# A minibinder against a CheY-like chemotaxis protein

The surface covered on this CheY-like chemotaxis protein from Rhodobacterales consists of a helix and its neighbouring loops. The helix displays a phenylalanine, a methionine and two isoleucines, with an aspartate toward one end and two basic side chains toward the other. A 71-residue minibinder meets it mainly through its second and third helices.

Target sequence: MTHPDAYPIQNLMLIDDNSFDQMIYQRISQKSGMVGNLMQFTDATKALEHLADTGKVRPDLILLDINMPIMDGFEFLEAVTEKFGADMCPIVVMLTTSLNPKDELRAKGFSVVEDFLNKPLTKAHLEKLSELVNGHKKQVPFNDTAKAQTEQVVSK

Starting binder: QRGVRLLARALQEYAGVEKDDALWFARQMKAPGPNHPDAYELAKRGIKSFVPDVSEAAVRKLFELYREYFN

Predicted starting complex, target first:
């Protein structure tokens, strides 16, 4: 199940309007060695456009902030769920400064939201997230052809 | 640059940030700079990303040194 270009989180999307936090996310992700491709958006509407484009790489996981101008995290969750339906959306984990229990409750009301994390992003978070991504892949195997990819559906 | 090296050493000493992370982070703190309205909160979150259990006292000391070294 391992090959030279395999990462625990192959494609990670980060949606957060704070450029300093995005820079930290990039450093932590790169240093961890756990992320293959990092897609960073400071504007949630651009992230939505990316997800709608069938020519673009689909993320395995989205890290989503709540408080953003133009389209906030909850508006993004509504838009992505409406556009794709919950079954076709990438899994979402909230990564935010919010300490409001109502925000956590509201976020977890979306079926695509698998967890709610508080900033800052840490290596320990990435380890937890990799377990989540790999558990999700095992739980919902695709009916793919028998290529190297299909060996990933059987794991410890 | 002297300010970057001084802050990087302080990050290692007061917060236990690993050397290459400390150098990298100190370089990033040149912009926004210590006079940015959010400078304290950005510094705090950045340090905590590398050392989640850093004390508030260490963060405050490091911010004081950041202002001293970069002004």
């Amino acid at each position: 199940m391992t090959h030279p270009d395999a990462y625990p989180i192959q494609n990670l999307m980060l949606i957060d309007d704070n450029s300093f936090d995005q820079m930290i996310y990039q450093r932590i992700s790169q240093k961890s060695g756990m992320v293959g491709n990092l897609m960073q958006f400071t504007d949630a509407t651009k992230a939505l456009e990316h997800l709608a484009d069938t020519g673009k790489v689909r993320p395995d996981l989205i890290l989503l902030d709540i408080n953003m101008p133009i389209m906030d995290g909850f508006e993004f969750l509504e838009a992505v769920t409406e556009k794709f339906g919950a079954d076709m959306c990438p899994i979402v984990v909230m990564l935010t400064t919010s300490l409001n229990p109502k925000d956590e409750l509201r976020a977890k009301g979306f079926s695509v939201v698998e967890d709610f994390l508080n900033k800052p992003l840490t290596k320990a978070h990435l380890e937890k997230l990799s377990e989540l991504v790999n558990g999700h892949k095992k739980q919902v195997p695709f009916n793919d052809t028998a290529k190297a990819q299909t060996e990933q559906v059987v794991s410890k | 640059q002297r300010g970057v090296r001084l802050l990087a050493r302080a990050l290692q000493e007061y917060a236990g940030v690993e050397k290459d992370d400390a150098l990298w982070f100190a370089r990033q703190m040149k912009a926004p700079g210590p006079n940015h309205p959010d400078a304290y909160e950005l510094a705090k979150r950045g340090i905590k990303s590398f050392v989640p259990d850093v004390s508030e006292a260490a963060v405050r000391k490091l911010f004081e040194l950041y202002r001293e070294y970069f002004n």

Both the structures and the effects of mutations are computed, not measured. Each candidate is made from and compared with the working design, the best sequence so far.

## Helix 2 and the target's basic side chains

The first candidate carries Trp24Phe. In the starting binder, Trp24 lies across target Met23, Ile24 and Arg27. Benchmarked against the working design, the variant ranks far lower for predicted binding. It cannot be placed reliably on the target, so one can only infer that the broad indole matters in this particular sequence context.

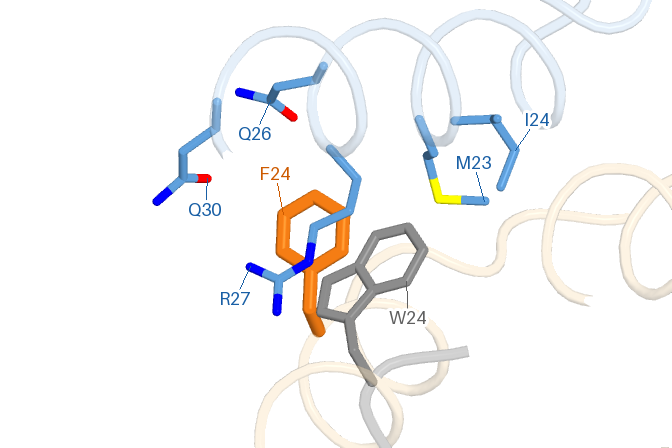
Trp24Phe, with the old side chain in gray, the new one in orange, and target residues including Met23, Ile24 and Arg27 in blue. Each close-up shows one of several predicted models, with close polar atoms joined by dashes; the description keeps to bonds found in a majority of the models.

Asp20Thr changes a binder residue whose backbone hydrogen-bonds to target Arg27. The computed call is for greatly weakened binding. No dependable complex emerges. A backbone bond needs no particular side chain, but threonine branches at its beta carbon and may disturb the helical geometry that presents it.

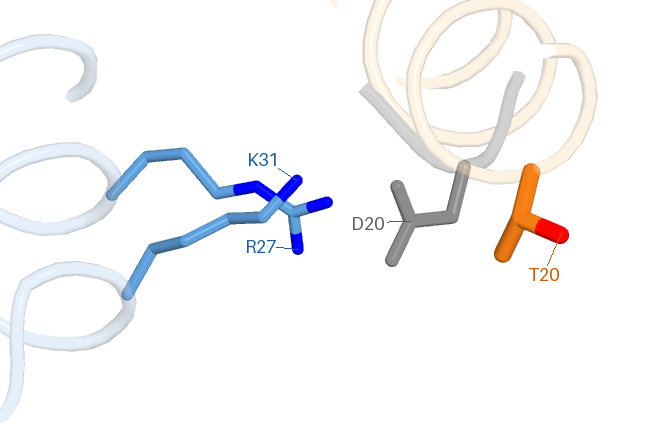
Asp20Thr, overlaid on the earlier design's pose, beside target Arg27 and Lys31.

Asp21Ile replaces the binder carboxylate that forms salt bridges with target Arg27 and Lys31 and also rests against that lysine. The sequence containing it is predicted to bind far more loosely. Its position on the target is uncertain, plausibly because a hydrocarbon cannot pair with either positive charge.

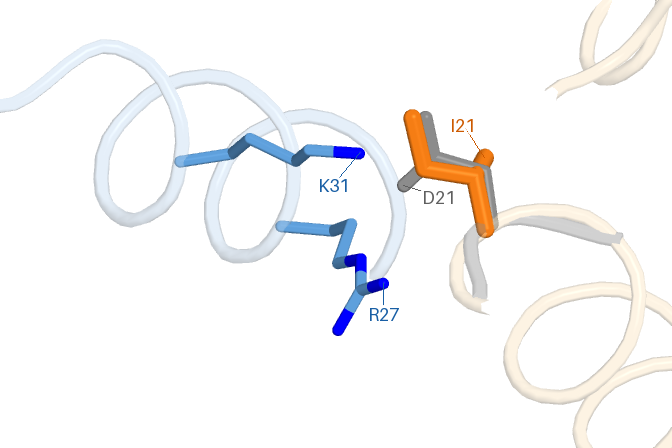
Asp21Ile, overlaid on the earlier design's pose, with target Arg27 and Lys31.

## Helix 3 and the target loop

Ser49Arg alters binder helix 3, where the serine touches target Pro120 and hydrogen-bonds to the backbone of target Leu121. Given this mutation, the binder is expected to bind much worse. No trustworthy arrangement results, and the long, charged side chain may simply lack room. The starting sequence remains the working design.

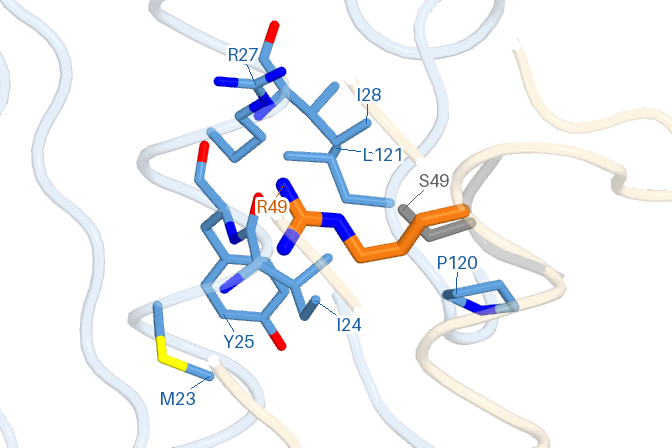
Ser49Arg, overlaid on the earlier design's pose, among target residues including Ile24, Ile28, Pro120 and Leu121.

Ser49Ala removes the hydroxyl from the same serine, and with it a hydrogen-bonding group beside the target loop. Following this mutation, the target is predicted to be bound better than by the working design. Binder Ala49 sits against target Ile28 and Pro120, while the bond to target Leu121 disappears, as does a salt bridge from binder Glu18 to target Lys31. A small nonpolar group apparently suits this niche better than a polar one. Ser49Ala is carried forward.

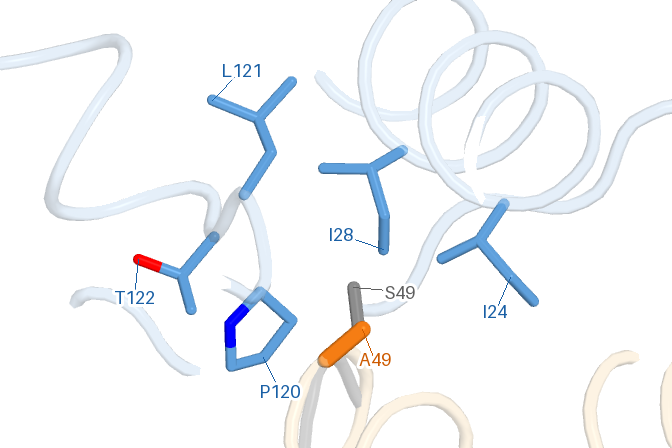
Ser49Ala, with the old binder overlaid on the new pose, near target Ile28, Pro120 and Leu121.

Ala49Val adds two methyl groups to the side chain lodged against target Ile28 and Pro120. According to the prediction, it probably impairs recognition severely. The binding geometry becomes uncertain. Since valine is also nonpolar, the likely difficulty is its size or branching.

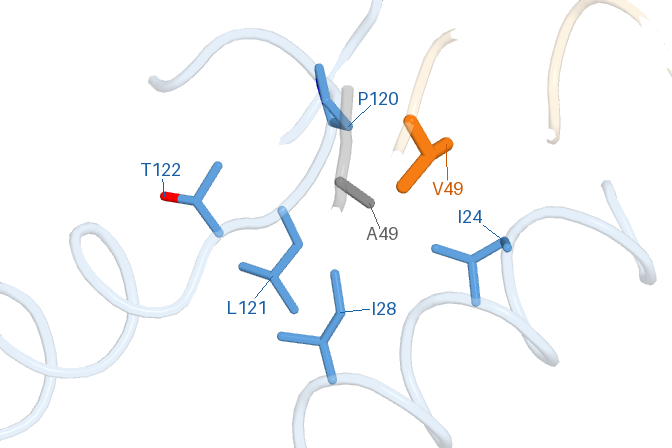
Ala49Val beside target Ile24, Ile28 and the loop from Pro120 to Thr122.

## The two ends of the target helix

The next candidate combines Ala31Glu and Leu42Asp. Binder Ala31 only grazes target Phe20, whereas binder Leu42 packs against it. Set against the working design, the pair ranks lower for predicted binding. Binder Glu31 finds no lasting partner, Asp42 still meets the target ring, and Glu18 regains its bridge to target Lys31. A close approach of like charges, binder Arg45 and target Lys119, also disappears. The cost of a carboxylate against an aromatic ring may outweigh these gains, although the two mutations cannot be judged separately.

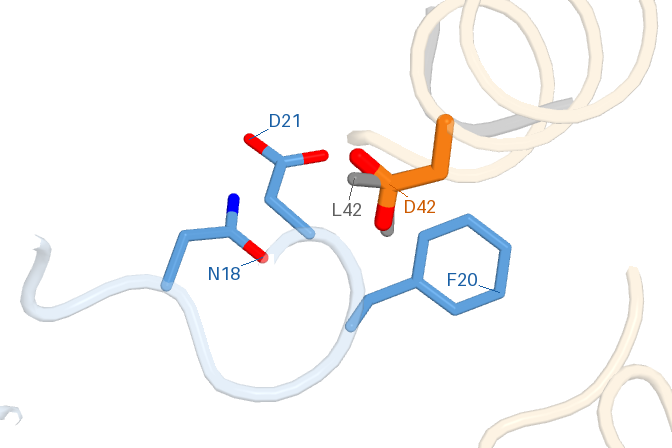
Leu42Asp with target Asn18, Phe20 and Asp21.

Asp21Asn and Phe50Leu also come together. In the working design, binder Asp21 pairs with target Arg27, and binder Phe50 lies against target Arg27 and Ile28. The computed verdict is that binding weakens greatly. With no reliable complex to inspect, the lost charge, the lost ring or both could be responsible.

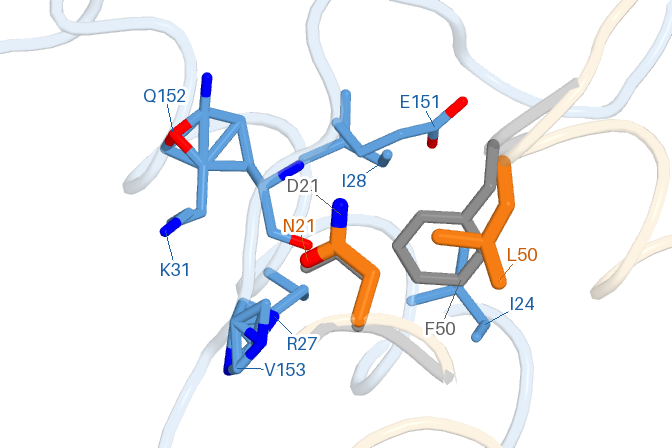
Asp21Asn and Phe50Leu, overlaid on the earlier design's pose, near target Ile24, Arg27, Ile28 and Lys31.

Pro32Leu replaces a proline in binder helix 2 that now only brushes target Phe20. The sequence containing it is predicted to bind far more tightly. Binder Leu32 settles against that ring, and binder Pro52 gains a contact with target Thr122. Leucine probably covers the aromatic surface more fully, and it may also steady the helix by supplying the backbone NH that proline lacks. Pro32Leu joins Ser49Ala in the working design.

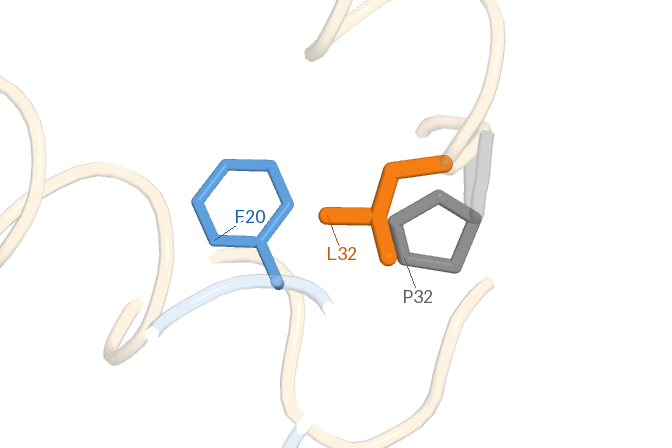
Pro32Leu next to target Phe20.

## The salt bridges

Arg45Asn shortens a binder side chain that forms a salt bridge with target Asp21 and lies along target Thr97, Lys119 and Pro120, close to the lysine's like charge. If the binder receives this mutation, it is expected to bind much worse. Asn45 scarcely reaches target Thr97 and Pro120, although binder Gln28 gains contact with target Phe20. Arginine's reach and ion pair seem to be worth more than any relief from repulsion.

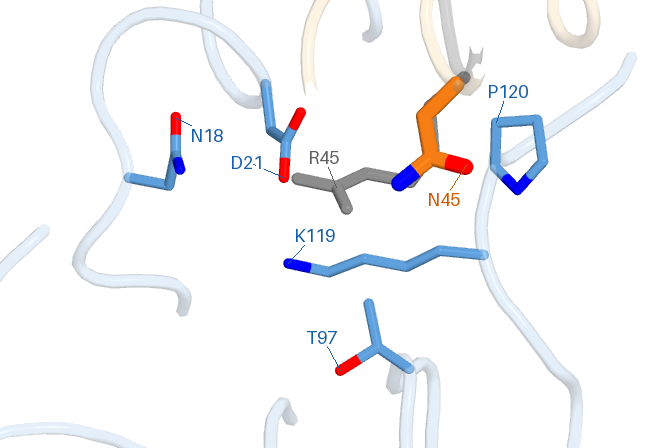
Arg45Asn among target Asp21, Thr97, Lys119 and Pro120.

Asp21Gln puts a neutral amide in place of the binder aspartate, which in this working design bridges both target Arg27 and Lys31. After the change, the target is predicted to be held far less well. Gln21 hydrogen-bonds to the arginine and still leans on the lysine, but both salt bridges are gone. Together with the isoleucine and asparagine candidates, this suggests that the position needs negative charge and that polarity alone is insufficient.

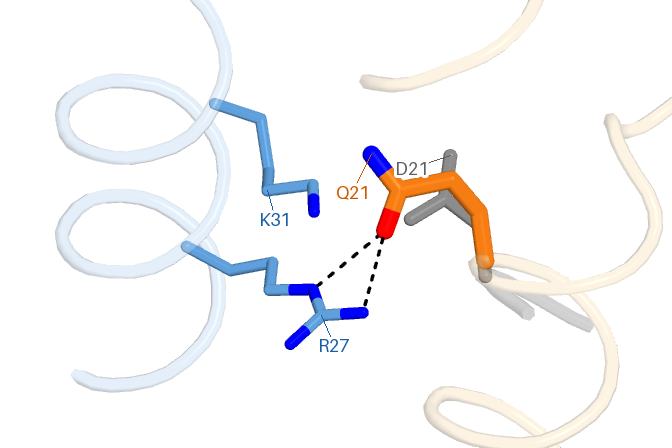
Asp21Gln with target Arg27 and Lys31.

## The hydrophobic centre

One candidate pairs Trp24Phe with Phe25Leu. Binder Trp24 covers target Met23, Ile24 and Arg27, while binder Phe25 contacts target Phe20 and Ile24. As modelled, the pair probably enhances recognition. Phe24 keeps all the tryptophan's partners, and Leu25 only skims those of the old phenylalanine. Binder Gln28 now reaches target Phe20 and Ile24, and binder Phe50 also meets that isoleucine, while binder Pro52 leaves target Thr122.

The smaller side chains may let their neighbours close in. Trp24Phe alone fares poorly in the starting sequence, so its effect appears to depend on context, whether that comes from binder Leu25, Leu32, Ala49 or a combination. Both new mutations are carried forward, with neither credited alone.

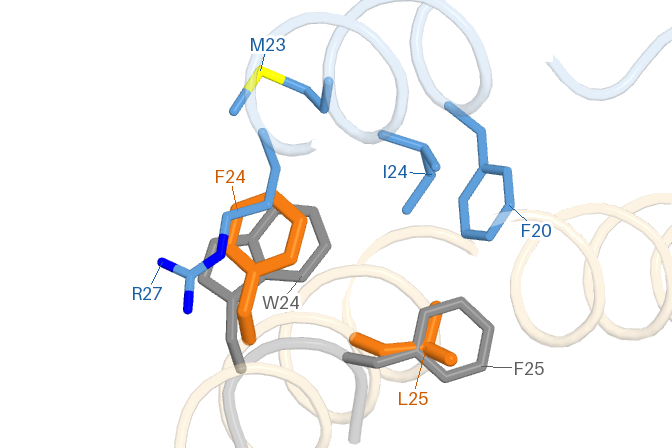
Trp24Phe and Phe25Leu facing target Phe20, Met23, Ile24 and Arg27.

Phe24Leu with Leu25Met changes the same binder positions, one spanning target Met23, Ile24 and Arg27 and the other lightly touching target Phe20 and Ile24. Compared with the working design, this variant ranks far lower for predicted binding. Met25 contacts target Phe20, but Leu24 retains only target Arg27. Binder Asp20 loses its backbone bond to that arginine, and binder Gln28 parts from target Ile24. An aromatic ring at binder position 24 may be needed to span the helix, though the methionine could share the blame.

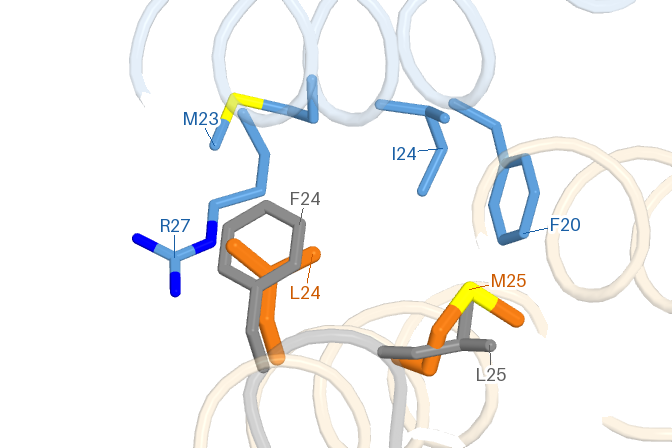
Phe24Leu and Leu25Met facing target Phe20, Met23, Ile24 and Arg27.

Gly46Leu adds a side chain to binder helix 3 where glycine makes only marginal contact with target Phe20 and Ile24. The predicted call is for much weaker binding. The complex is no longer well defined, which suggests too little space here for a bulky, branched group.

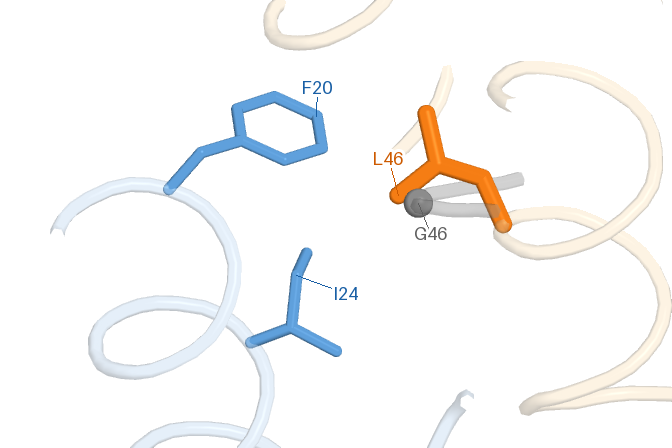
Gly46Leu opposite target Phe20 and Ile24.

Gly46Met places an unbranched chain at the same glycine, just within reach of target Phe20 and Ile24. This sequence is predicted to bind more loosely than the working design. Met46 packs against both residues, and binder Pro52 regains target Thr122. However, binder Phe24 loses target Met23, and binder Gln28 and Met29 lose target Phe20. Flexible methionine seems easier to accommodate than leucine, yet it probably makes its contacts by displacing others. Glycine stays.

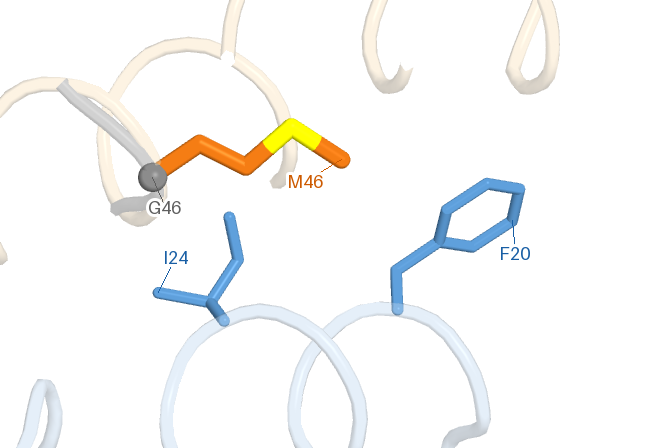
Gly46Met opposite target Phe20 and Ile24.

## Around target Arg27 and Ile28

Asp20Ser changes the binder residue whose backbone bonds to target Arg27. With this mutation, the binder is expected to bind about as well as before. Ser20 preserves the backbone bond and adds another hydrogen bond to the same arginine, without evident benefit. Charge therefore seems dispensable here, consistent with shape being threonine's difficulty in the starting sequence. The working design keeps its aspartate.

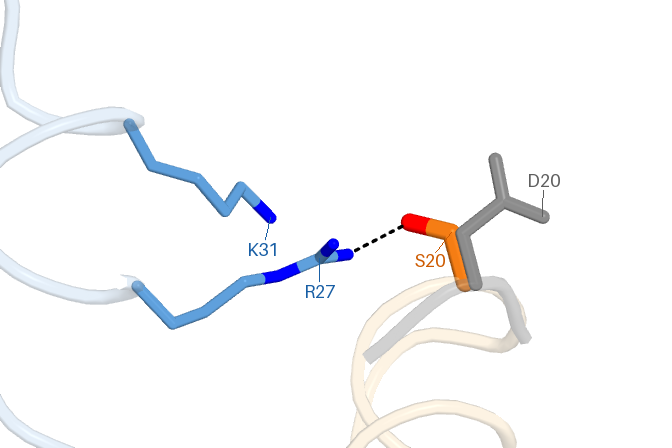
Asp20Ser beside target Arg27 and Lys31.

Ala49Leu enlarges the binder side chain that rests on target Ile28 and Pro120. Following this mutation, the target is predicted to be bound far worse than by the working design. No credible placement is found. As with arginine and valine, the simplest inference is that the side chain overfills a shallow niche.

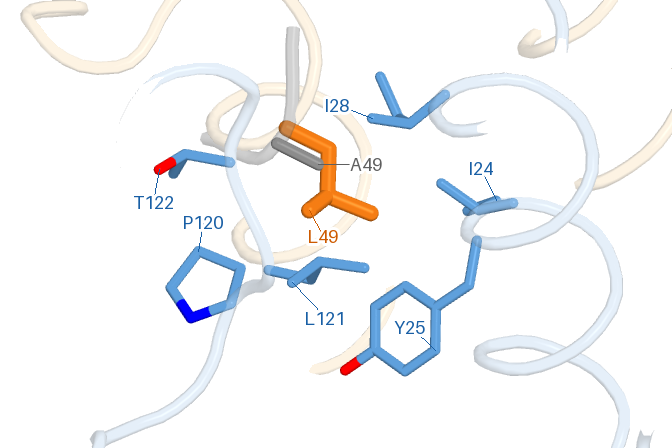
Ala49Leu among target residues including Ile24, Ile28, Pro120 and Leu121.

## The interface as a whole

The best design of the series carries Trp24Phe, Phe25Leu, Pro32Leu and Ser49Ala. It ranks far above the start for predicted binding, and its interface is modelled with confidence.

Final binder: QRGVRLLARALQEYAGVEKDDALFLARQMKALGPNHPDAYELAKRGIKAFVPDVSEAAVRKLFELYREYFN

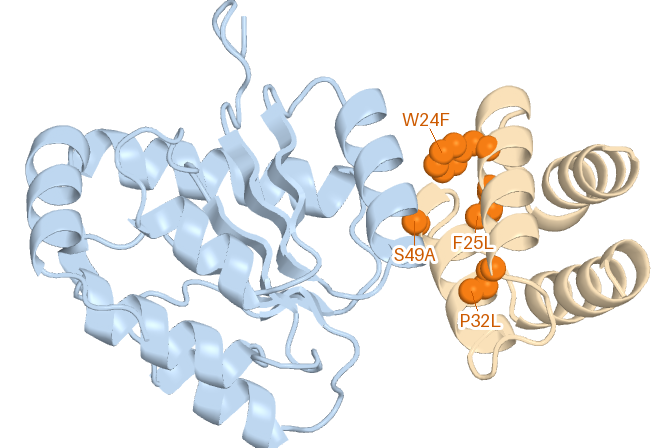
The final complex, with the target in pale blue, the binder in pale orange, and side chains that differ from the start as orange spheres.

The predictions favor a closely fitted, largely nonpolar cover over the target helix. Binder Gln28, Met29, Leu32 and Leu42 surround target Phe20, with leucine strongly preferred to proline at position 32. Binder Phe24 and Phe50 together cover target Met23, Ile24, Arg27 and Ile28. Aromatic rings appear suitable at both positions, with leucine at binder position 25, although that evidence comes mostly from paired mutations.

Around this centre, the predictions favor complementary charges: an aspartate at binder position 21 for target Arg27 and Lys31, and a long, basic side chain at binder position 45 for target Asp21. Binder Glu18 and Lys48 add contacts with target Lys31 and Pro120, respectively. Binder position 20 contributes through its backbone and accepts aspartate or serine. Where helix 3 approaches the target, small residues are preferred, with glycine at binder position 46 and alanine at 49.

The binder changes to avoid, by the same predictions, are added bulk at 46 or 49, loss of charge at 21 or 45, threonine at 20 and, less certainly, acidic side chains beside target Phe20.